# Mutational analysis of a nanobody designed against a Microbacterium phosphatase

The target was a low molecular weight phosphatase family protein from Microbacterium.

Target sequence: MLKIMTVCTGNICRSPLAEVLLRARLKGSPIEVVSRGTHALVDRPMTAETLERAILHGADRDVSLAHRGALLREDDLRDVDLVLAMTREHRAHVVDLAPPKVRSAFTLLEFARLARVVSDEELESAAADVRGGKHRYALMRDHLAALRGELGPLSRAAEYDVPDPYRRGDDAYDRASELLVPAVDAVTRVMRLAVSRTRA

Starting nanobody, numbered sequentially along the chain: QVQLQESGGGLVQAGGSLRLSCAGSGRTSSIYTTAWFRQAPGKEREFVSSINAEDGSTVYRDSVKGRFTIARDNAANAVYLQMNSLKPEDTAVYYCAAPDQPTGRVYWGQGTQVTVSS

Folding the sequences together gives this model.
């Protein structure tokens, strides 16, 4: 079972939104999605603004209401195949906590940007004749990671980081969602390709 | 661009009915979900109901289930919220909202006041 973890600071805005949208997009797939916060507001639900965007973008309302902020611990990373950090700082925190995860951790926006420049055919070719979703994903991930060097250092924060909307009003939540939602769709595409050939 | 305009709010006695309308204008072809939210003074905005245009499915908060009905009129490019058996607790500003699916942008209406007197 492939496991994805989304990571932000408080685990009440960005990472739970990404989590519940991924759950909705990947429903029926052999993929587990969880979220954590580097400095979580433990046991707090999503903010009302986060819940609104979750519902509007197709997440299950009951699943979203059930979310409680949870602190990221090293043990949580042990069985995670993909970490999608909301910012570069969050990614750095994950790698500091669990250095073996360096190849499995991306910012959400960076992963999505890499996925958008690669065709379905290229991803399938990278994982050709490999069975098992974890194995196929790992080959697709490695292909995407290799492209990072080819794209070069094109930008700064806006291409890597989902801005923190907490306590900044509807405009901030909408800006974060405009970055986050299409990026979730790009991740979903790659993950579906990985698990489409899960047996021999 | 999508623009949403609410109408149909007003003052009504408890037990009465109102029908809210959310009219969409502009490029609405990529809008599949429309939802109603409400905000009472001093409280957080809360979900009321939603409708998915692709499959017609609807969701309601528990406290309005059986009293409120959401429906879409594709010809009018509008979503309606029929509110029956209104209670003073339903008093709030009601907002409609809809996402543009490709961009992730959320469009909000300006709100319409509903006041239910006891």
């Amino acid at each position: 079972m492939l496991k994805i973890m989304t990571v932000c600071t408080g685990n009440i805005c960005r990472s739970p939104l990404a989590e519940v949208l991924l759950r909705a997009r990947l429903k029926g797939s052999p993929i587990e999605v969880v979220s954590r916060g580097t400095h979580a507001l433990v046991d707090r639900p999503m903010t009302a603004e986060t819940l609104e965007r979750a519902i509007l973008h197709g997440a299950d309302r009951d699943v979203s209401l059930a979310h409680r902020g949870a602190l990221l611990r090293e043990d949580d990373l042990r069985d995670v195949d993909l970490v999608l950090a909301m910012t570069r700082e969050h990614r750095a925190h994950v790698v500091d906590l669990a250095p073996p995860k360096v190849r499995s951790a991306f910012t959400l926006l960076e992963f999505a940007r890499l996925a958008r420049v690669v065709s379905d055919e290229e991803l399938e070719s990278a994982a050709a004749d490999v069975r098992g979703g974890k194995h196929r994903y790992a080959l697709m991930r490695d292909h995407l990671a290799a492209l990072r060097g080819e794209l070069g250092p094109l930008s700064r924060a806006a291409e890597y980081d989902v801005p923190d909307p907490y306590r900044r009003g509807d405009d901030a939540y909408d800006r974060a969602s405009e970055l986050l939602v299409p990026a979730v769709d790009a991740v979903t595409r790659v993950m579906r390709l990985a698990v489409s050939r899960t047996r021999a | 661009q999508v623009q949403l305009q609410e109408s149909g709010g007003g003052l009504v006695q408890a037990g009465g009915s109102l029908r809210l309308s959310c009219a969409g204008s502009g490029r609405t072809s990529s809008i599949y979900t429309t939802a109603w939210f409400r905000q009472a003074p001093g409280k957080e905005r809360e979900f009321v109901s939603s409708i998915n245009a692709e499959d017609g499915s609807t969701v309601y908060r528990d406290s309005v289930k059986g009293r409120f009905t959401i429906a879409r009129d594709n010809a009018a490019n509008a979503v309606y919220l029929q509110m029956n058996s209104l209670k003073p607790e339903d008093t709030a500003v009601y907002y409609c909202a809809a996402p543009d699916q490709p961009t992730g942008r959320v469009y909000w209406g300006q709100g319409t006041q509903v006041t239910v007197s006891s």

All structures and binding outcomes described here were computed, and none was measured.

Trial 1. As a result of Asp100His, in the binder's CDR3, predicted affinity held roughly level. Neither the aspartate nor the histidine made lasting contact with the target, so removing the negative charge presumably had little to act on. The starting design remained the incumbent, the best design so far.

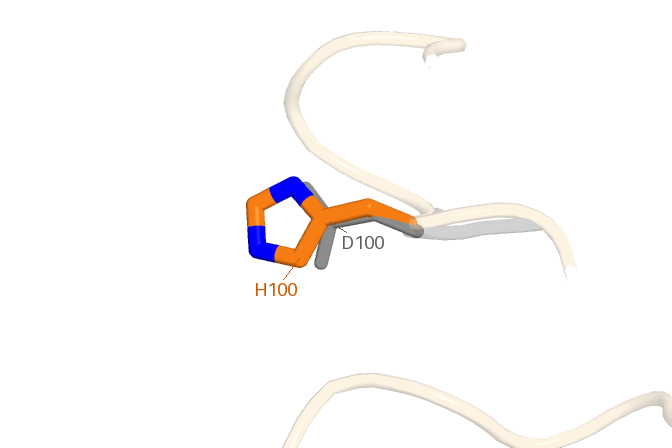
Asp100His, with no target residue near enough to draw; in all close-ups the old side chain is gray, the new one orange and target residues blue. Dashes in these pictures mark polar contacts in a single prediction; the text counts only contacts that most of the models share.

Trial 2. The CDR3 mutation Pro99Glu greatly worsened predicted binding and was discarded. The proline had rested against Leu56, on a target helix, whereas the variant could not be placed on the target reliably. A longer, charged side chain was probably hard to accommodate beside a hydrophobic leucine.

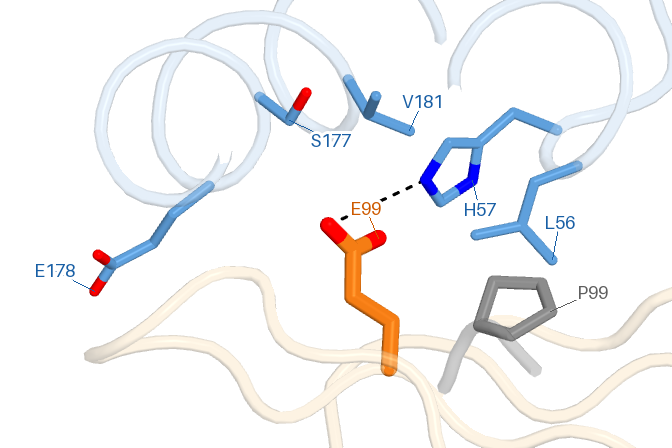
Pro99Glu, with target residues Leu56, His57, Ser177, Glu178 and Val181.

Trial 3. With Ala98Pro and Gly104Met together in CDR3, predicted affinity fell sharply, and the pair was dropped. Ala98 had only grazed the target's Leu56, while the backbone of Gly104 had hydrogen-bonded to its His57. The variant had no dependable binding mode. Proline restricts the backbone and methionine adds bulk where there was none, so either could have disturbed the loop.

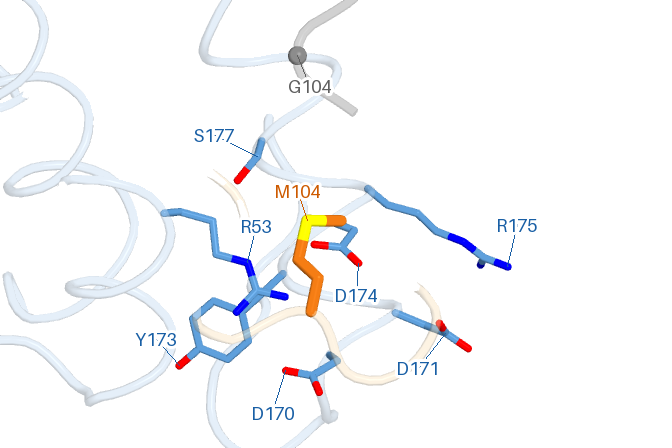
Gly104Met, with the variant laid onto the earlier design's pose, near target residues Arg53, Asp170, Asp174 and Ser177.

Trial 4. Ser30Thr, in CDR1, left the binder's predicted hold on the target essentially unchanged. The mutation added a methyl group at a position that did not engage the target in either form. The incumbent stood.

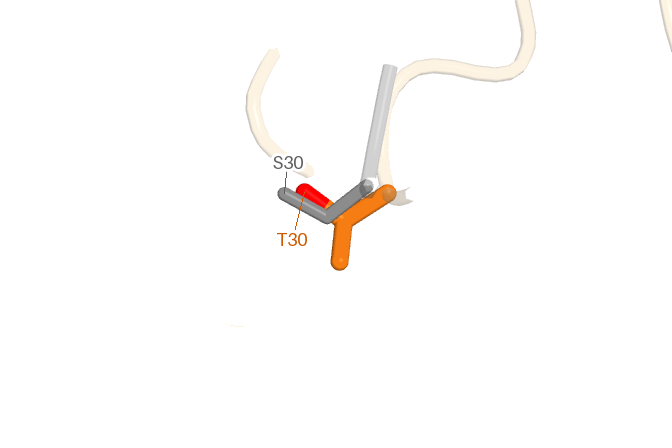
Ser30Thr, with no target residue close enough to be drawn.

Trial 5. For the variant combining Ala35Pro in CDR1 with Val106Pro in CDR3, the modelled interface bound far worse. Ala35 had brushed the target's Leu56 and Val106 had packed against it, but the mutant's position on the target was uncertain. Each proline removed a backbone hydrogen-bond donor and may have distorted the surface facing that leucine. Their effects could not be separated, and neither was kept.

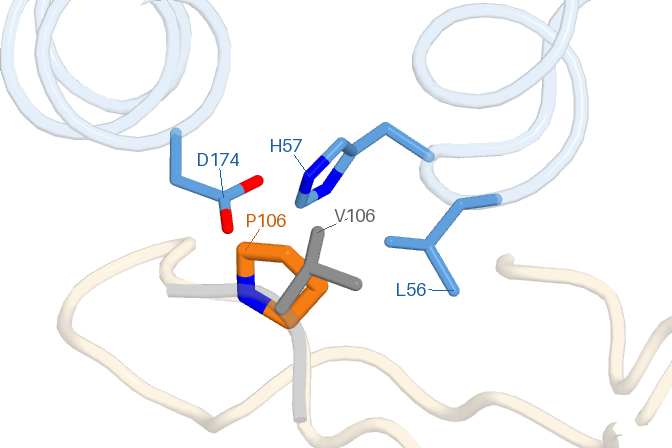
Val106Pro, with target residues Leu56, His57 and Asp174.

Trial 6. Relative to the incumbent, Pro99Leu made the predicted interaction much weaker and was rejected. The new leucine retained contact with the target's Leu56 and reached His57, and the binder's Thr33 gained packing and a hydrogen bond to the Leu56 backbone. However, Ala97 lost its packing against Leu56, and Arg105 its packing against the target's Glu178. These exchanges did not fully explain so large a loss, but together with the glutamate result they suggested that position 99 had little room for a larger side chain.

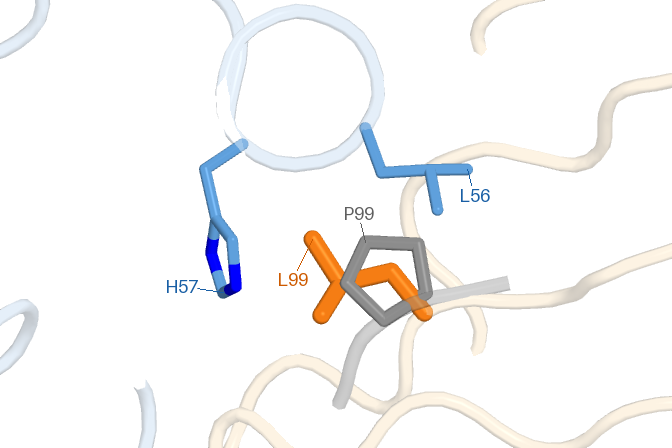
Pro99Leu, with target residues Leu56 and His57.

Trial 7. As a result of Arg105His in CDR3, predicted affinity decreased, and arginine was retained. It had lain along the target's helical Glu178 and formed a salt bridge with it, whereas histidine made only a hydrogen bond. The shorter, largely neutral side chain was probably a poorer partner for this acidic residue.

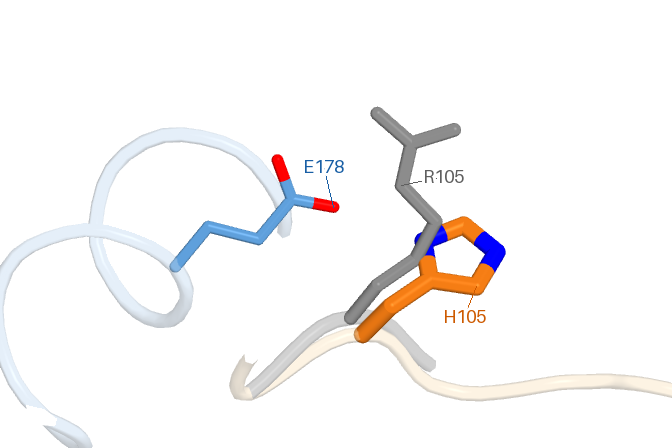
Arg105His, with target residue Glu178.

Trial 8. The CDR3 pair Pro99Gly and Gly104Ser improved predicted binding and became the new incumbent. Gly99 made only glancing contact with the target's Leu56 and His57. Ser104 gave up the backbone hydrogen bond to His57 and settled against Glu178, Val181 and Pro182. Elsewhere in the binder, Tyr32 and Val106 gained packing against His57, and Thr33 against Leu56. A smaller, more flexible residue at 99 may have let these neighbours approach, although this trial could not credit either mutation alone.

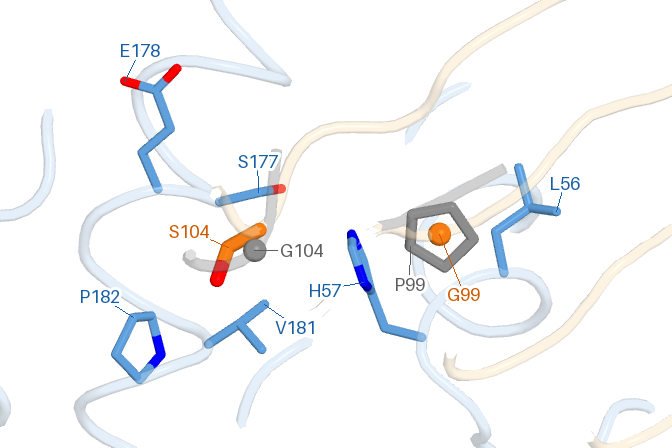
Gly104Ser and Pro99Gly, with target residues Leu56, His57, Glu178, Val181 and Pro182.

Trial 9. When Ala35Lys and Val106Ile were introduced together, expected affinity dropped steeply, and neither was carried forward. Val106 had been nestled against the target's Arg53, Leu56 and His57, with Ala35 at the edge of Leu56. The variant yielded no trustworthy complex. A long, charged lysine near the leucine was a plausible cause, but isoleucine might also have crowded a close fit.

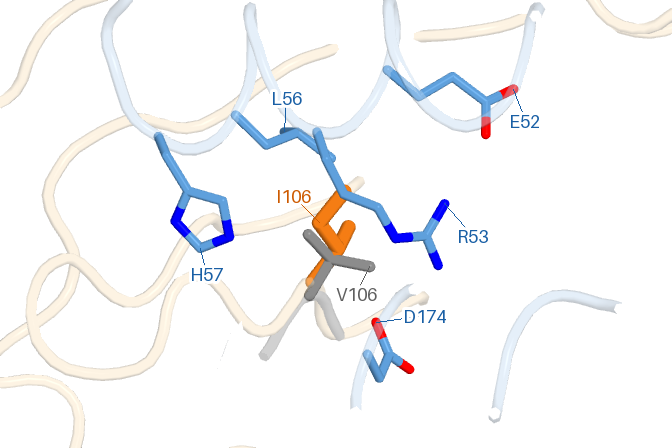
Val106Ile, with the variant laid onto the earlier design's pose, near target residues Glu52, Arg53, Leu56, His57 and Asp174.

Trial 10. Tyr32His in CDR1, combined with Ser104Tyr in CDR3, made little difference to predicted binding, and the incumbent stood. Tyr32 had contacted the target's Arg25, His57 and Val181 and hydrogen-bonded to Asp185, whereas His32 merely skimmed Leu56. Tyr104 kept the serine's contacts with Val181 and Pro182, lost that with Glu178, and formed its own hydrogen bond to Asp185. One tyrosine may thus have compensated for the loss of the other.

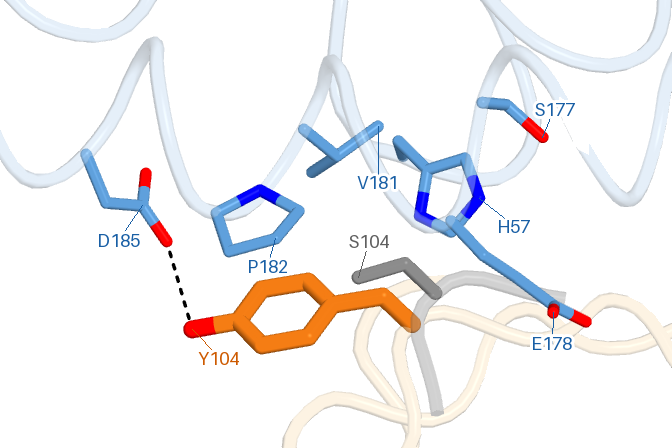
Ser104Tyr, with target residues His57, Glu178, Val181, Pro182 and Asp185.

Trial 11. For the variant carrying Thr33Val in CDR1 and Arg105Glu in CDR3, predicted binding was far poorer, and the pair was discarded. Thr33 had packed against the target's Leu56 and Arg105 had been salt-bridged to Glu178, but no reliable arrangement emerged for the mutant. Placing a negative charge opposite Glu178 was the likelier difficulty, though the pair alone could not establish this.

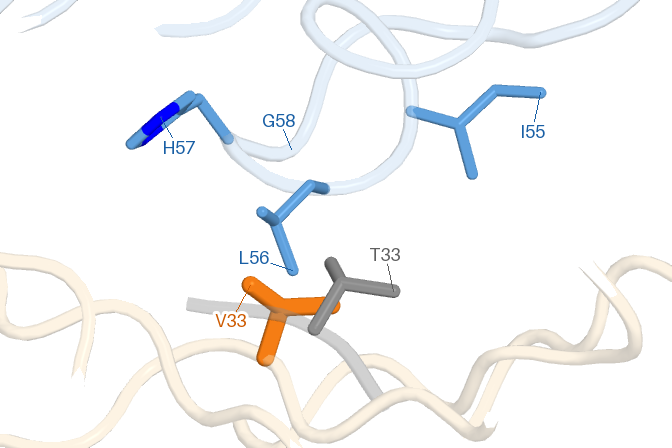
Thr33Val, with target residues Ile55, Leu56, His57 and Gly58.

Trial 12. Relative to the incumbent, Thr33Val alone made the predicted interaction stronger, and it was adopted. Both residues lay against the target's Leu56. Valine has nearly the shape of threonine, with a methyl in place of the hydroxyl, and so probably offered the leucine a better hydrophobic match. The result also implicated Arg105Glu in the preceding loss.

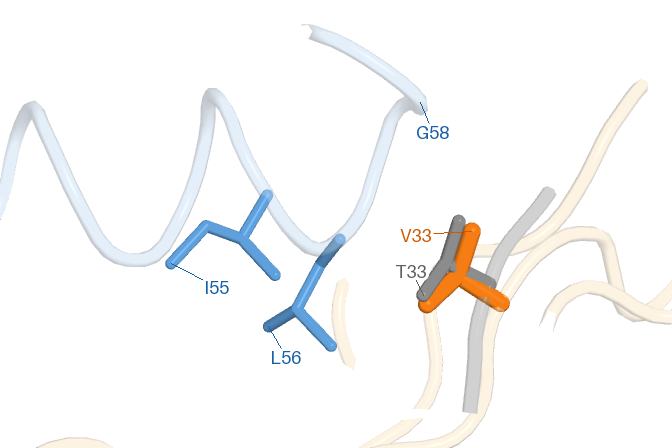
Thr33Val, with target residues Ile55, Leu56 and Gly58.

Trial 13. Following Tyr32Arg, computed affinity held about steady, and tyrosine was kept. In this incumbent the ring lay against the target's His57 and the adjoining loop residue Gly58. Arginine preserved the packing against His57 and hydrogen-bonded to its backbone, but brought a positive charge near the target's Arg25. The new bond and the repulsion may have offset each other.

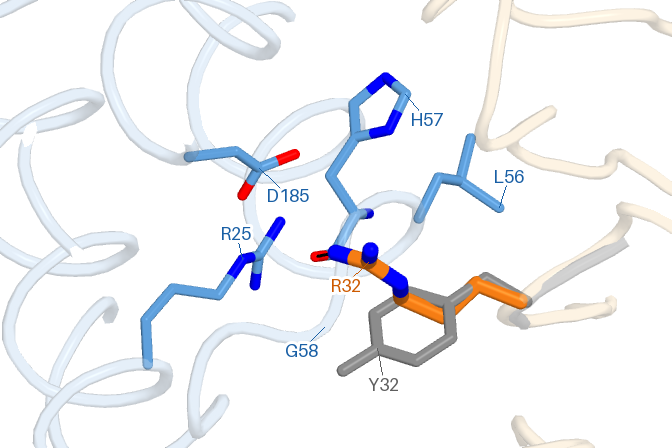
Tyr32Arg, with target residues Arg25, Leu56, His57, Gly58 and Asp185.

Trial 14. The reversion Ser104Gly improved predicted binding and produced a new incumbent. The serine's packing against the target's Val181 and Pro182 gave way to the original backbone hydrogen bond with His57. The binder's Val106 packed against the target's Arg53, while its framework Arg45 was no longer close to that like charge and its Val59 lost contact with the target's Arg61. Glycine apparently let the loop sit more favourably, which suggested that Pro99Gly had been the useful mutation in trial 8.

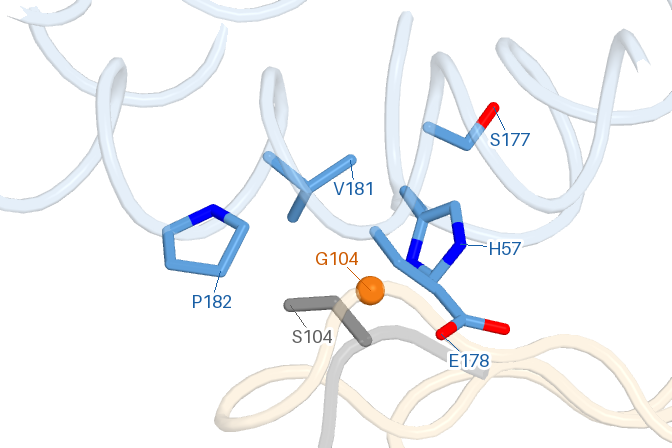
Ser104Gly, with target residues His57, Ser177, Glu178, Val181 and Pro182.

Trial 15. With Thr103Tyr in CDR3, expected affinity stayed about where it was, and the incumbent stood. Both side chains only skirted the target's Glu178 and Pro182. The backbone hydrogen bond of the binder's Gly104 moved from His57 to the target's Ser177, and Arg105 lost its salt bridge with Glu178. The contacts did not explain why this cost so little, but evidently neither bond was indispensable in the model.

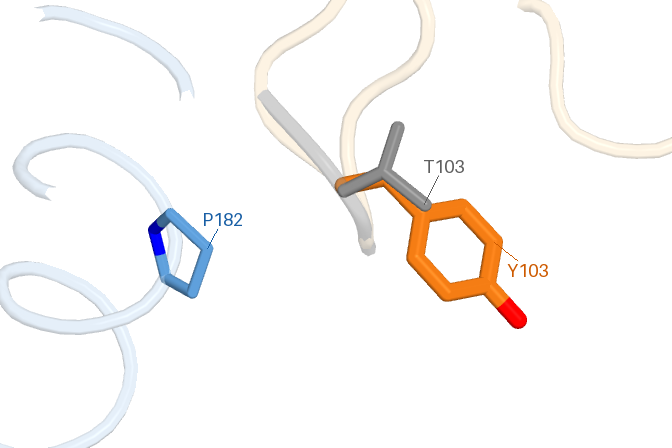
Thr103Tyr, with target residue Pro182.

Trial 16. Ser30Thr and Val33Ile, both in CDR1, left the binder with much the same predicted affinity and were not adopted. Position 30 again stayed clear of the target. Isoleucine maintained the contact with the target's Leu56 and extended to Gly58, while the binder's Gln101 gained a hydrogen bond to Asp185. Valine seemed already to supply the hydrophobic surface that mattered.

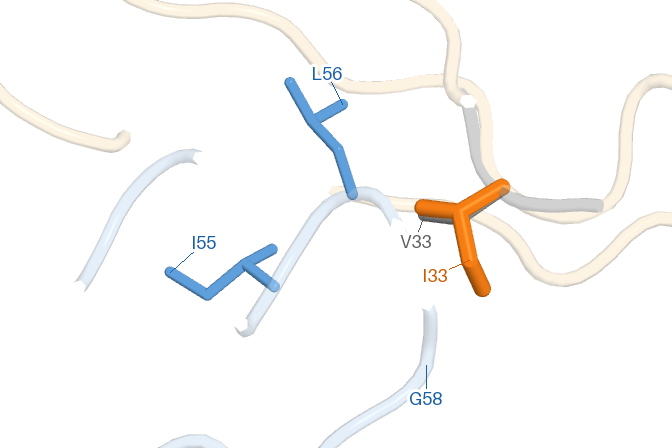
Val33Ile, with target residues Ile55, Leu56 and Gly58.

Trial 17. For the Tyr32Phe variant, the modelled interface bound about as well as the incumbent's, and tyrosine stayed. Phenylalanine lay against the target's His57 and Gly58 just as tyrosine had, implying that the hydroxyl contributed little in this design.

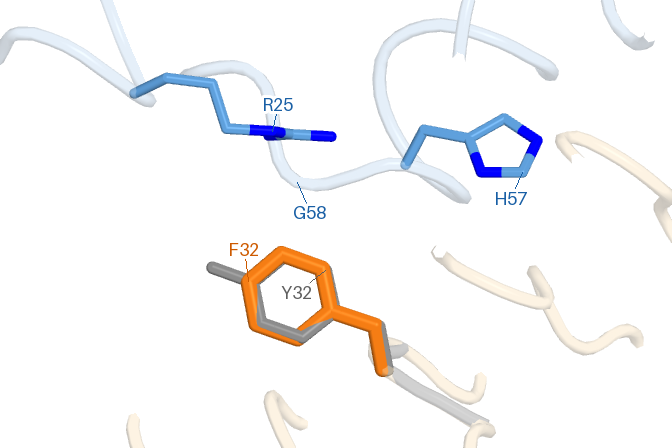
Tyr32Phe, with target residues Arg25, His57 and Gly58.

Trial 18. Relative to the incumbent, Gly104Lys made the predicted interaction far weaker and was rejected. Lysine reached the target's Val181 and Pro182 and formed a salt bridge with Asp185, but the backbone hydrogen bond to His57 disappeared. The changes of trial 14 were also reversed: the binder's Val106 lost its packing against Arg53, Arg45 again approached that like charge, and Val59 regained the target's Arg61. The salt bridge apparently could not repay this shift, although the contacts did not account for the size of the loss.

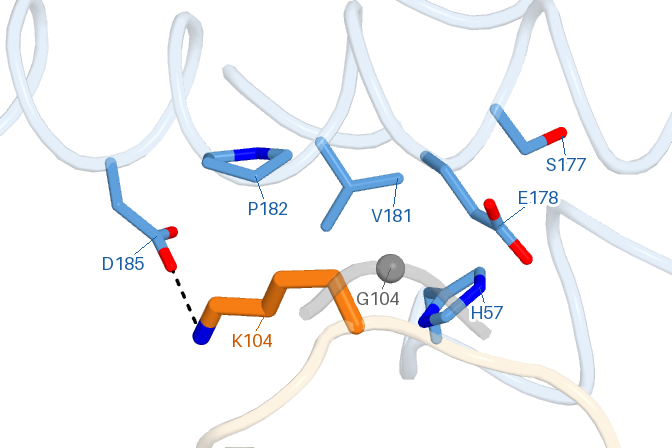
Gly104Lys, with target residues His57, Glu178, Val181, Pro182 and Asp185.

The best design overall was that of trial 14, which differed from the start only by Thr33Val and Pro99Gly. It was predicted to bind far better than the starting nanobody, with a confidently modelled interface.

Final sequence: QVQLQESGGGLVQAGGSLRLSCAGSGRTSSIYVTAWFRQAPGKEREFVSSINAEDGSTVYRDSVKGRFTIARDNAANAVYLQMNSLKPEDTAVYYCAAGDQPTGRVYWGQGTQVTVSS

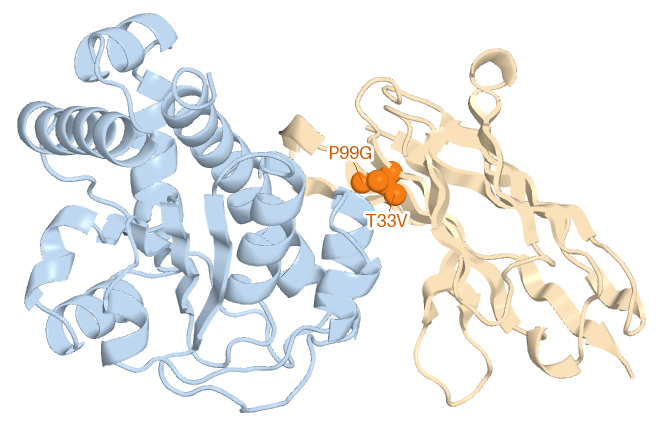
The whole final complex, with the target pale blue, the binder pale orange and the side chains that differ from the start as orange spheres.

The predictions favoured a binder that enclosed the target's Leu56 with hydrophobic side chains, here Val33, Phe37, Ala97 and Val106, and met the neighbouring His57 with Tyr32, Val106 and the backbone of Gly104. In the framework, Phe37 and Trp108 lay against the target's Glu52, Arg45 formed a salt bridge with it, and Phe47 covered the target's Ile55 and Arg61. These framework positions were never varied, nor was the binder's own Arg61, which remained near the like-charged target Arg61.

Among the positions tested, the predictions favoured valine or isoleucine at 33, glycine at 99 and 104, and arginine at 105, opposite the target's Glu178. Position 32 accepted tyrosine, phenylalanine or arginine, and the mutations at 30, 100 and 103 mattered little. The predictions argued against larger side chains at 99, lysine at 104, and histidine or glutamate at 105. Prolines at 35, 98 and 106, lysine at 35, methionine at 104 and isoleucine at 106 also warranted caution, although each fared badly only as part of a pair. A close fit around Leu56 and His57 appeared to count for more than additional polar bonds to the outlying Asp185.